Binder mutations against UPF0310 protein Fsol_00311

The surface covered on Fsol_00311, a UPF0310 protein from Pseudomonadota, combines strands with neighbouring loops and parts of helices, and it mixes hydrophobic side chains with polar and charged ones. The binder is a helical minibinder of 94 residues. All structures and outcomes here are computed rather than measured, and real binding may differ.

Target sequence, possibly one domain of the protein: MPKFWIGVASKEHVENGVKLGICQFCHGKLAPAKRPKLGDFIIYYSSKVKMHESKVYQKFTAIGIITDDMPYKFDMGGEFQPYRRNVKYFEGKHTDIKPLINSLSFIKNKDAWGAVFRYGFLEIDRESFEIIAKEMLDESFIQNLAI

Starting binder sequence: SIEEYYKKLFKKYEKKGDEGLVELFKFIKEQSKKNPKQAKQTVKFLISIDVDKLSKEQKIEYLKALGIAGRSSNSKELMKSPKVDKIIVKVVRN

In silico complex, binder last:
Amino acid sequence: MPKFWIGVASKEHVENGVKLGICQFCHGKLAPAKRPKLGDFIIYYSSKVKMHESKVYQKFTAIGIITDDMPYKFDMGGEFQPYRRNVKYFEGKHTDIKPLINSLSFIKNKDAWGAVFRYGFLEIDRESFEIIAKEMLDESFIQNLAI
Amino acid sequence: SIEEYYKKLFKKYEKKGDEGLVELFKFIKEQSKKNPKQAKQTVKFLISIDVDKLSKEQKIEYLKALGIAGRSSNSKELMKSPKVDKIIVKVVRN
């Protein structure tokens, strides 16, 4: 059965990854990139529009499925060579996390809910994934996910 | 065309037991890494396949091949289609 993952990145970084059909975790580290398997689902959460800006966003910004079996190193022509996975991103809308916080079981401390995202990468339960997916995707799409 | 070439290979290898199509999808994956300009035709072939008839191992290799071919810029528009999304969900669901 597939597993469900959340990655954390700025809205800008997520949008660039969606355009390329890729994801990175924890600034391109190998260890988190190895954990999702082919066919696992990923959701991105973005607390900010851009890295190093104070403008708050606090939305789920992408949803997709992992389409490769191993991470690969991306050669940027320099010293930074992040590990990536290939993702098929579904057409979805950005979804505010605040109305969902009390329903998401992976968020145990509702008063400090942001703390669960501090490491930039986590596995979540199926029920939480479905709650987020229902807000991000059309109803017909949810039925086709049959997770 | 590359699409027609793969259709001919599919007919040949689907008759060789489970491993036939497994090897075909592995081959398509490797060709897609080497020849990204062929990606659009490769994706067209892959989405033409009846994924409900694939075995579990064939589905795994199919999704890997589709993922590599689908990351190319020239397959981007085709990869946005609802048809591709339905196919991927079918593959994951078994």

In the starting design, binder helix 4 lies against target loop residues Leu38 and Asp69, helix 5 meets target Lys88, and helix 6 covers a hydrophobic patch that includes target Phe41, Ile65 and Phe90. Each variant is made from the running best and compared with it.

The short version for D85Y: binding is predicted to be far worse. Binder Asp85, in helix 6, forms a salt bridge with target Lys88 and rests against Phe90 and Phe141. With tyrosine, the binder has no reliable placement on the target. Aromatic neighbours might seem to invite a ring, but losing the charge pair and adding bulk probably outweigh any such benefit. Asp85 stays.

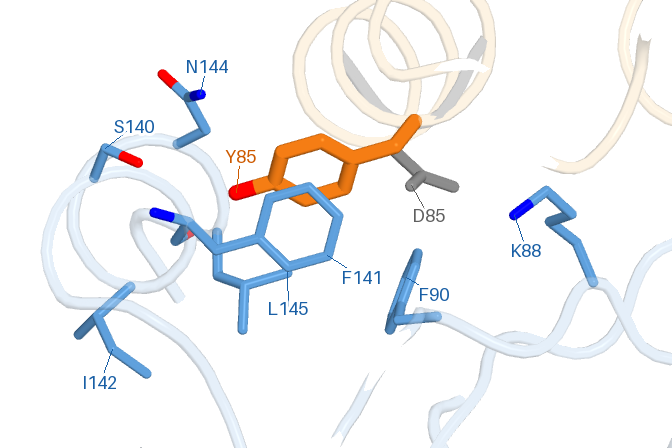
D85Y laid onto the earlier design's pose, with the old side chain gray, the new one orange and target residues, including Lys88, Phe90 and Phe141, blue. Throughout, dashed lines are the polar contacts of just the one model drawn; some don't hold up in repeat predictions, and the text doesn't count them.

As a variant of the running best, V92M is predicted to be a much weaker binder. Binder Val92, further along helix 6, nestles among target Pro2, Gly39, Phe41 and Ile65. The methionine variant gives no trustworthy complex, so its contacts cannot be read. Both residues are hydrophobic, which suggests a problem of shape: the site may take a short, branched side chain but lack room for a long one. Val92 is retained.

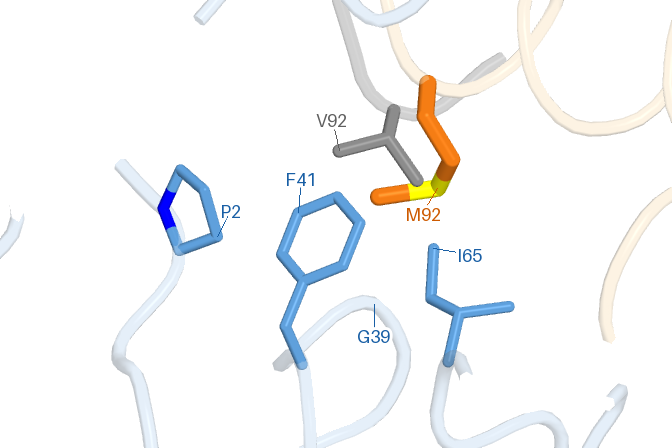
V92M with target Pro2, Gly39, Phe41 and Ile65.

The predicted binding verdict for V89F is an improvement. Binder Val89, in helix 6, touches target Asn144 and Leu145. Phenylalanine keeps Asn144, gives up Leu145 and reaches target Phe41, Phe90 and Phe141. Elsewhere, binder Leu63 gains contact with target Thr67, while binder Asp85 loses target Phe141. The likely benefit is that the ring joins an aromatic cluster beyond the reach of valine, burying more nonpolar surface. V89F is carried forward.

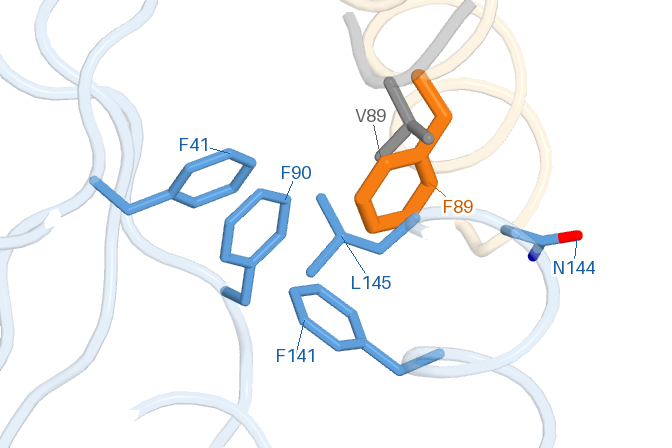
V89F with target Phe41, Phe90, Phe141, Asn144 and Leu145.

The K80Y variant's computed affinity for the target is about maintained. Binder Lys80, in helix 5, lies against target Glu91. Tyrosine holds that contact and adds target Phe90, but binder Ile88 loses its packing against target Lys88. The gain and loss may offset each other, and the running best keeps its lysine.

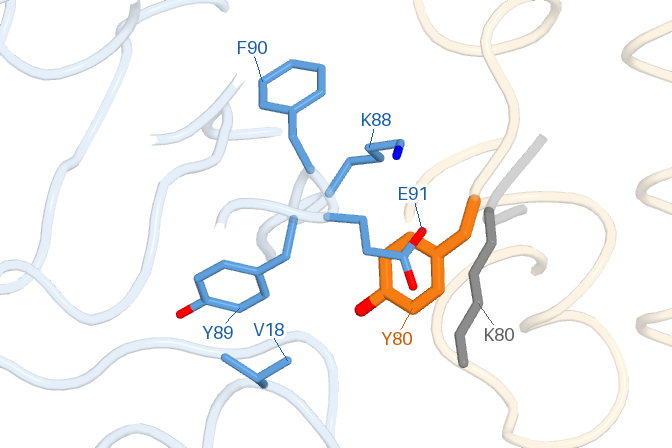
K80Y with target residues including Lys88, Phe90 and Glu91.

Under I60R, binding to the target is expected to be better. In the running best, Ile60 of binder helix 4 only grazes target Leu38. Arginine packs against that leucine and forms a salt bridge with target Asp69, although the hydrogen bond from binder Lys76 to the backbone of target Lys19 disappears. Arginine plausibly suits this mixed surface because its long carbon stem can cover a hydrophobic residue while its charged tip reaches an acid. I60R joins V89F in the running best.

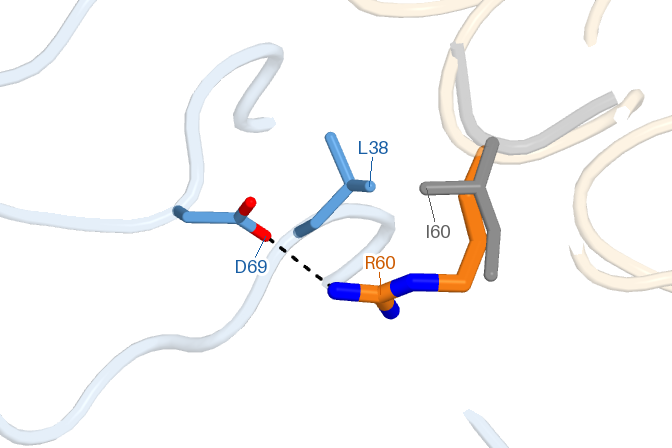
I60R with target Leu38 and Asp69.

For this binder, L63K is predicted to hinder binding severely. Binder Leu63, a turn along helix 4 from Arg60, sits against target Leu38 and Thr67. With lysine there, the position of the binder becomes uncertain. A reasonable inference is that this site needs nonpolar packing, and that a charge pays for leaving water without finding a partner. The mutation is dropped.

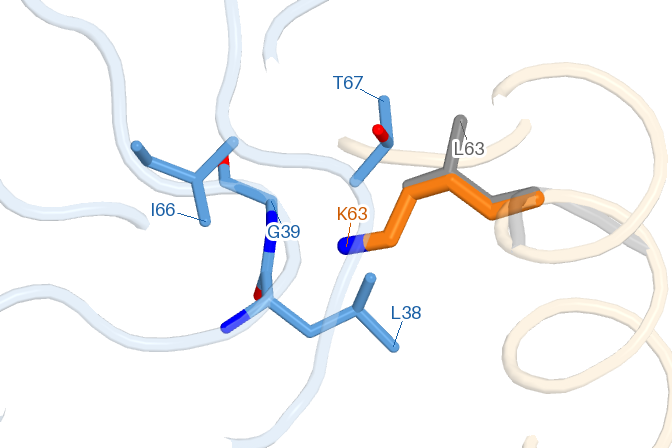
L63K laid onto the earlier design's pose, with target Leu38, Gly39, Ile66 and Thr67.

In short, L63F gives much worse predicted binding. Phenylalanine keeps the leucine's contacts with target Leu38 and Thr67 and adds Ile65, while binder Phe89 trades target Phe90 for Leu145. These contacts do not readily explain so large a loss. The rigid ring may crowd the interface and disturb the seating of helix 6. Leu63 remains in place.

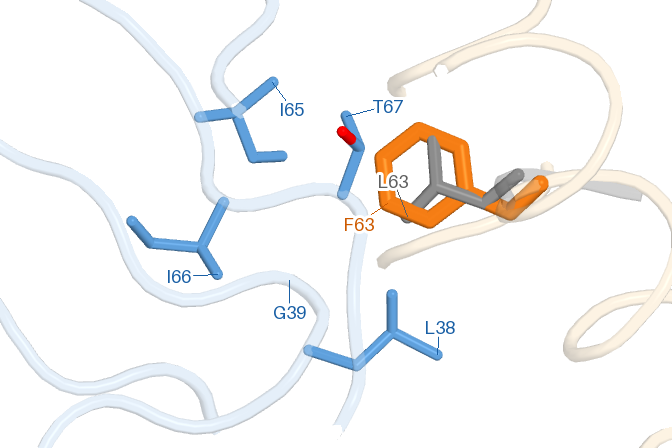
L63F with target residues including Leu38, Ile65 and Thr67.

Set against the running best, R71I is modelled as a roughly equal binder. Binder Arg71, in helix 4, touches target Gly21 and hydrogen bonds to Asn86. Isoleucine loses both interactions and simply packs against Asn86. That packing may compensate, or the arginine's interactions may be worth little in this design. Arg71 is kept.

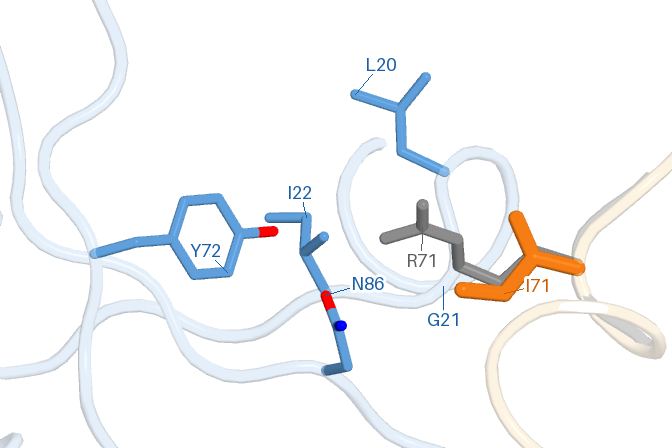
R71I with target Leu20, Gly21, Ile22, Tyr72 and Asn86.

The verdict on G67S is that predicted binding holds steady. Binder Gly67, in helix 4, makes only glancing contact with target Thr67. Serine packs against that threonine and hydrogen bonds to it. Binder Phe89 also gains target Leu145, but binder Lys64 loses its packing against target Asp69. A new hydrogen bond often just replaces bonds to water, which may be why no net benefit appears. The glycine stays.

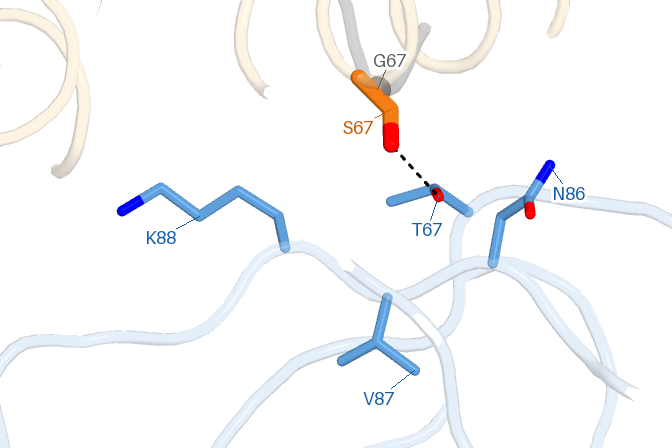
G67S with target Thr67, Asn86, Val87 and Lys88.

The A39V variant's predicted affinity is essentially unchanged. Binder position 39 lies in helix 3, and neither alanine nor valine makes a consistent contact with the target. The slightly larger side chain appears to be tolerated away from the interface, and it is not carried forward.

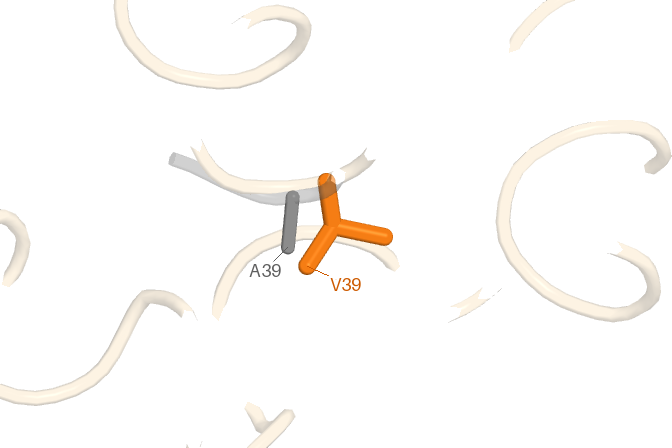
A39V, with no target residue close enough to be drawn.

With I68Q, modelled binding to the target is better. Binder Ile68, in helix 4, scarcely reaches target Asn86, a strand residue, whereas glutamine hydrogen bonds to it. Nearby, binder Arg71 gains a hydrogen bond to the backbone of target Leu20 and packing against Asn86. An amide can both donate and accept hydrogen bonds, making it a natural partner for asparagine. The benefit may come from that pairing, from a better seated arginine, or from both. I68Q enters the running best.

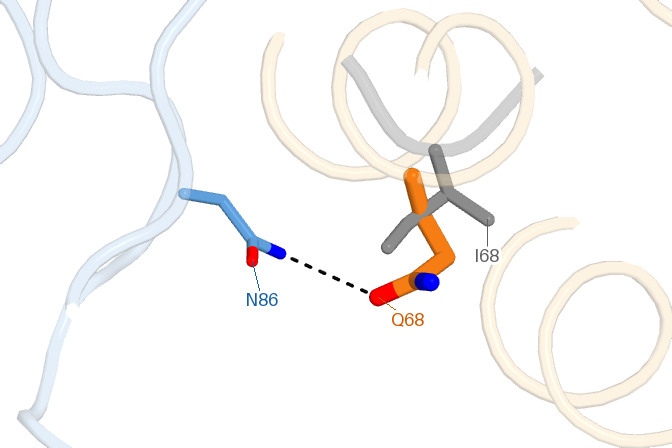
I68Q with target Asn86.

For this binder, E19K is expected to be about neutral for binding. Binder Glu19, in helix 2, has no lasting contact with the target, and neither does the lysine that replaces it. The position is probably too remote for even a charge reversal to matter. Glu19 is retained.

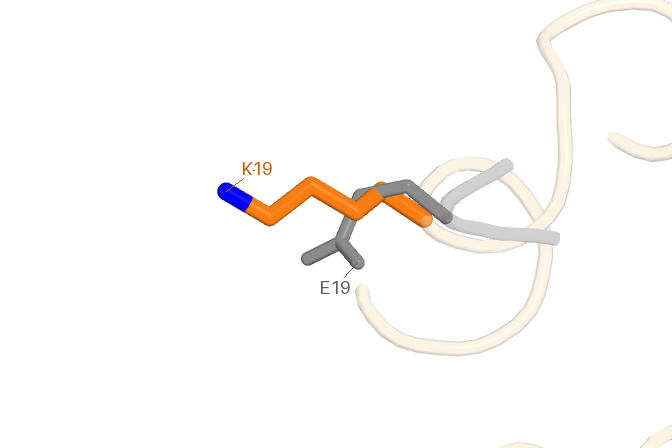
E19K, with no target residue near enough to show.

The short version for R71S: far worse binding is expected. With Gln68 beside it, binder Arg71 now hydrogen bonds to target Tyr72, Asn86 and the backbone of Leu20, and packs against Gly21 and Asn86. Serine merely brushes Leu20, and binder Ile88 also loses contact with target Ile65. Serine is probably too short to supply either the bonds or the packing. The earlier tolerance of isoleucine could reflect its greater bulk or the arginine's smaller role before I68Q, but the two variants come from different designs and cannot settle this. Arg71 stays.

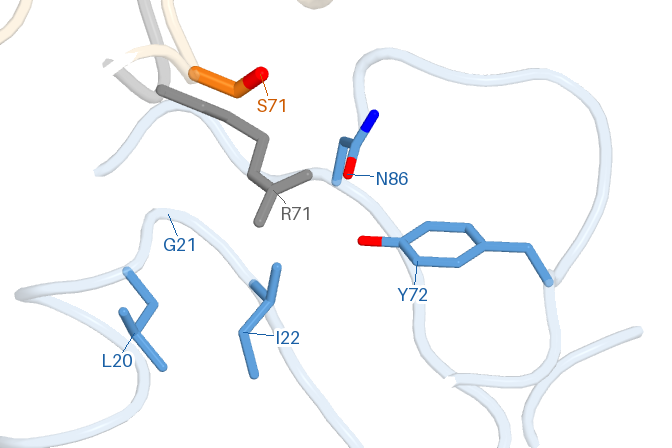
R71S with target Leu20, Gly21, Ile22, Tyr72 and Asn86.

As a variant of the running best, G67T is computed to bind much more weakly. Where binder Gly67 skims target Thr67, the new threonine makes only faint contact with target Thr67 and Asn86. Binder Leu63 and Lys64 both lose target Leu38, and Lys64 also loses its packing against target Asp69. In helix 6, binder Asp85, Phe89 and Val92 gain target Phe141, Ile65 and Leu38, respectively. Since serine is tolerated in an earlier design, the extra methyl branch may be what unsettles helix 4 and shifts the binder. The mutation is not kept.

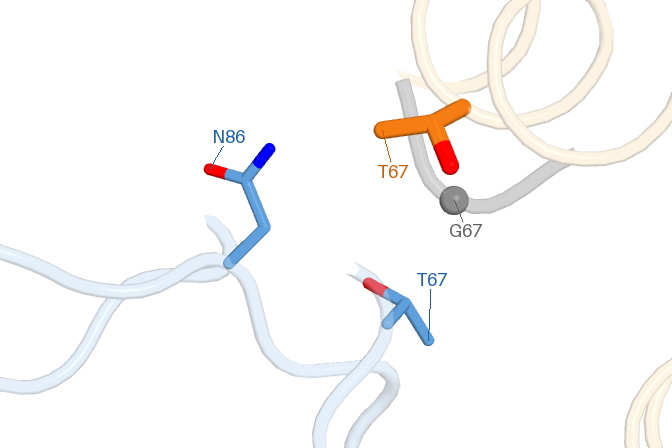
G67T with target Thr67 and Asn86.

The predicted binding verdict for R93K is little or no change. Binder Arg93, in helix 6, rests against target Ile147 and lies close to the like charge of target Arg126. Lysine has neither interaction and only lightly touches target Asn144 and Ala146. Relief of repulsion may balance the lost packing, or this position near the chain end may contribute little. Arg93 remains.

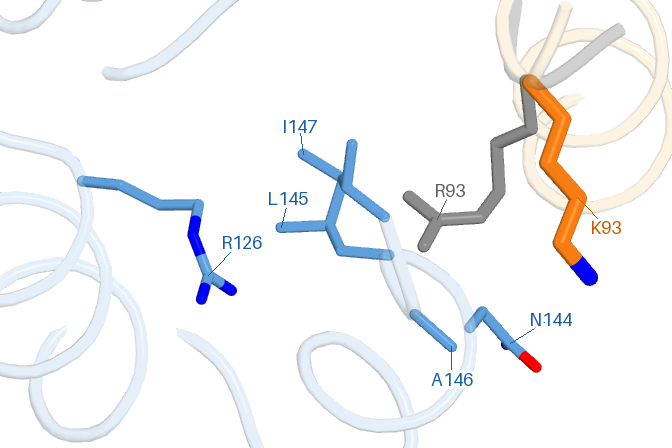
R93K with target Arg126, Asn144, Leu145, Ala146 and Ile147.

The best design overall is I60R+I68Q+V89F. It is predicted to bind far better than the starting design, and its interface is modelled with confidence.

Final binder sequence: SIEEYYKKLFKKYEKKGDEGLVELFKFIKEQSKKNPKQAKQTVKFLISIDVDKLSKEQKREYLKALGQAGRSSNSKELMKSPKVDKIIFKVVRN

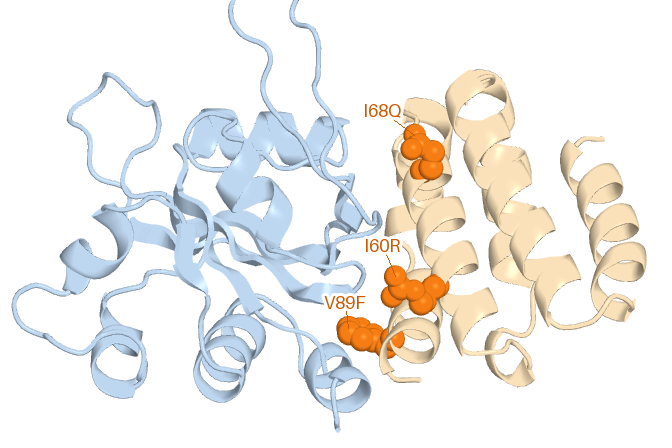
The whole final complex, with the target pale blue, the binder pale orange and the side chains changed by I60R+I68Q+V89F as orange spheres.

The predictions favor a binder that engages this target mainly through helices 4 and 6, with Met79 of helix 5 making a backbone hydrogen bond to target Lys88 between them. On binder helix 6, they favor an aromatic ring at 89 against target Phe41 and Phe141, a compact hydrophobic residue at 92 against target Ile65, and an acid at 85 to pair with target Lys88. Binder Ile88 adds packing, though neither it nor Met79 is tested by mutation.

On binder helix 4, the preferred arrangement is a long, positive side chain at 60, which joins Lys64 over target Leu38 and Asp69, with leucine at 63 and a very small residue, glycine or perhaps serine, at 67. Further along, an amide at 68 and arginine at 71 supply hydrogen bonds around target Asn86.

The predictions argue against tyrosine at binder position 85, methionine at 92, lysine or phenylalanine at 63, threonine at 67, and serine at 71 alongside Gln68. The mutations tried at 19, 39, 80 and 93 make little difference. Added contact alone is not enough: the favored side chains match the chemistry of the target residues opposite them, while the apparently tight sites at 63, 67 and 92 are best kept free of extra bulk.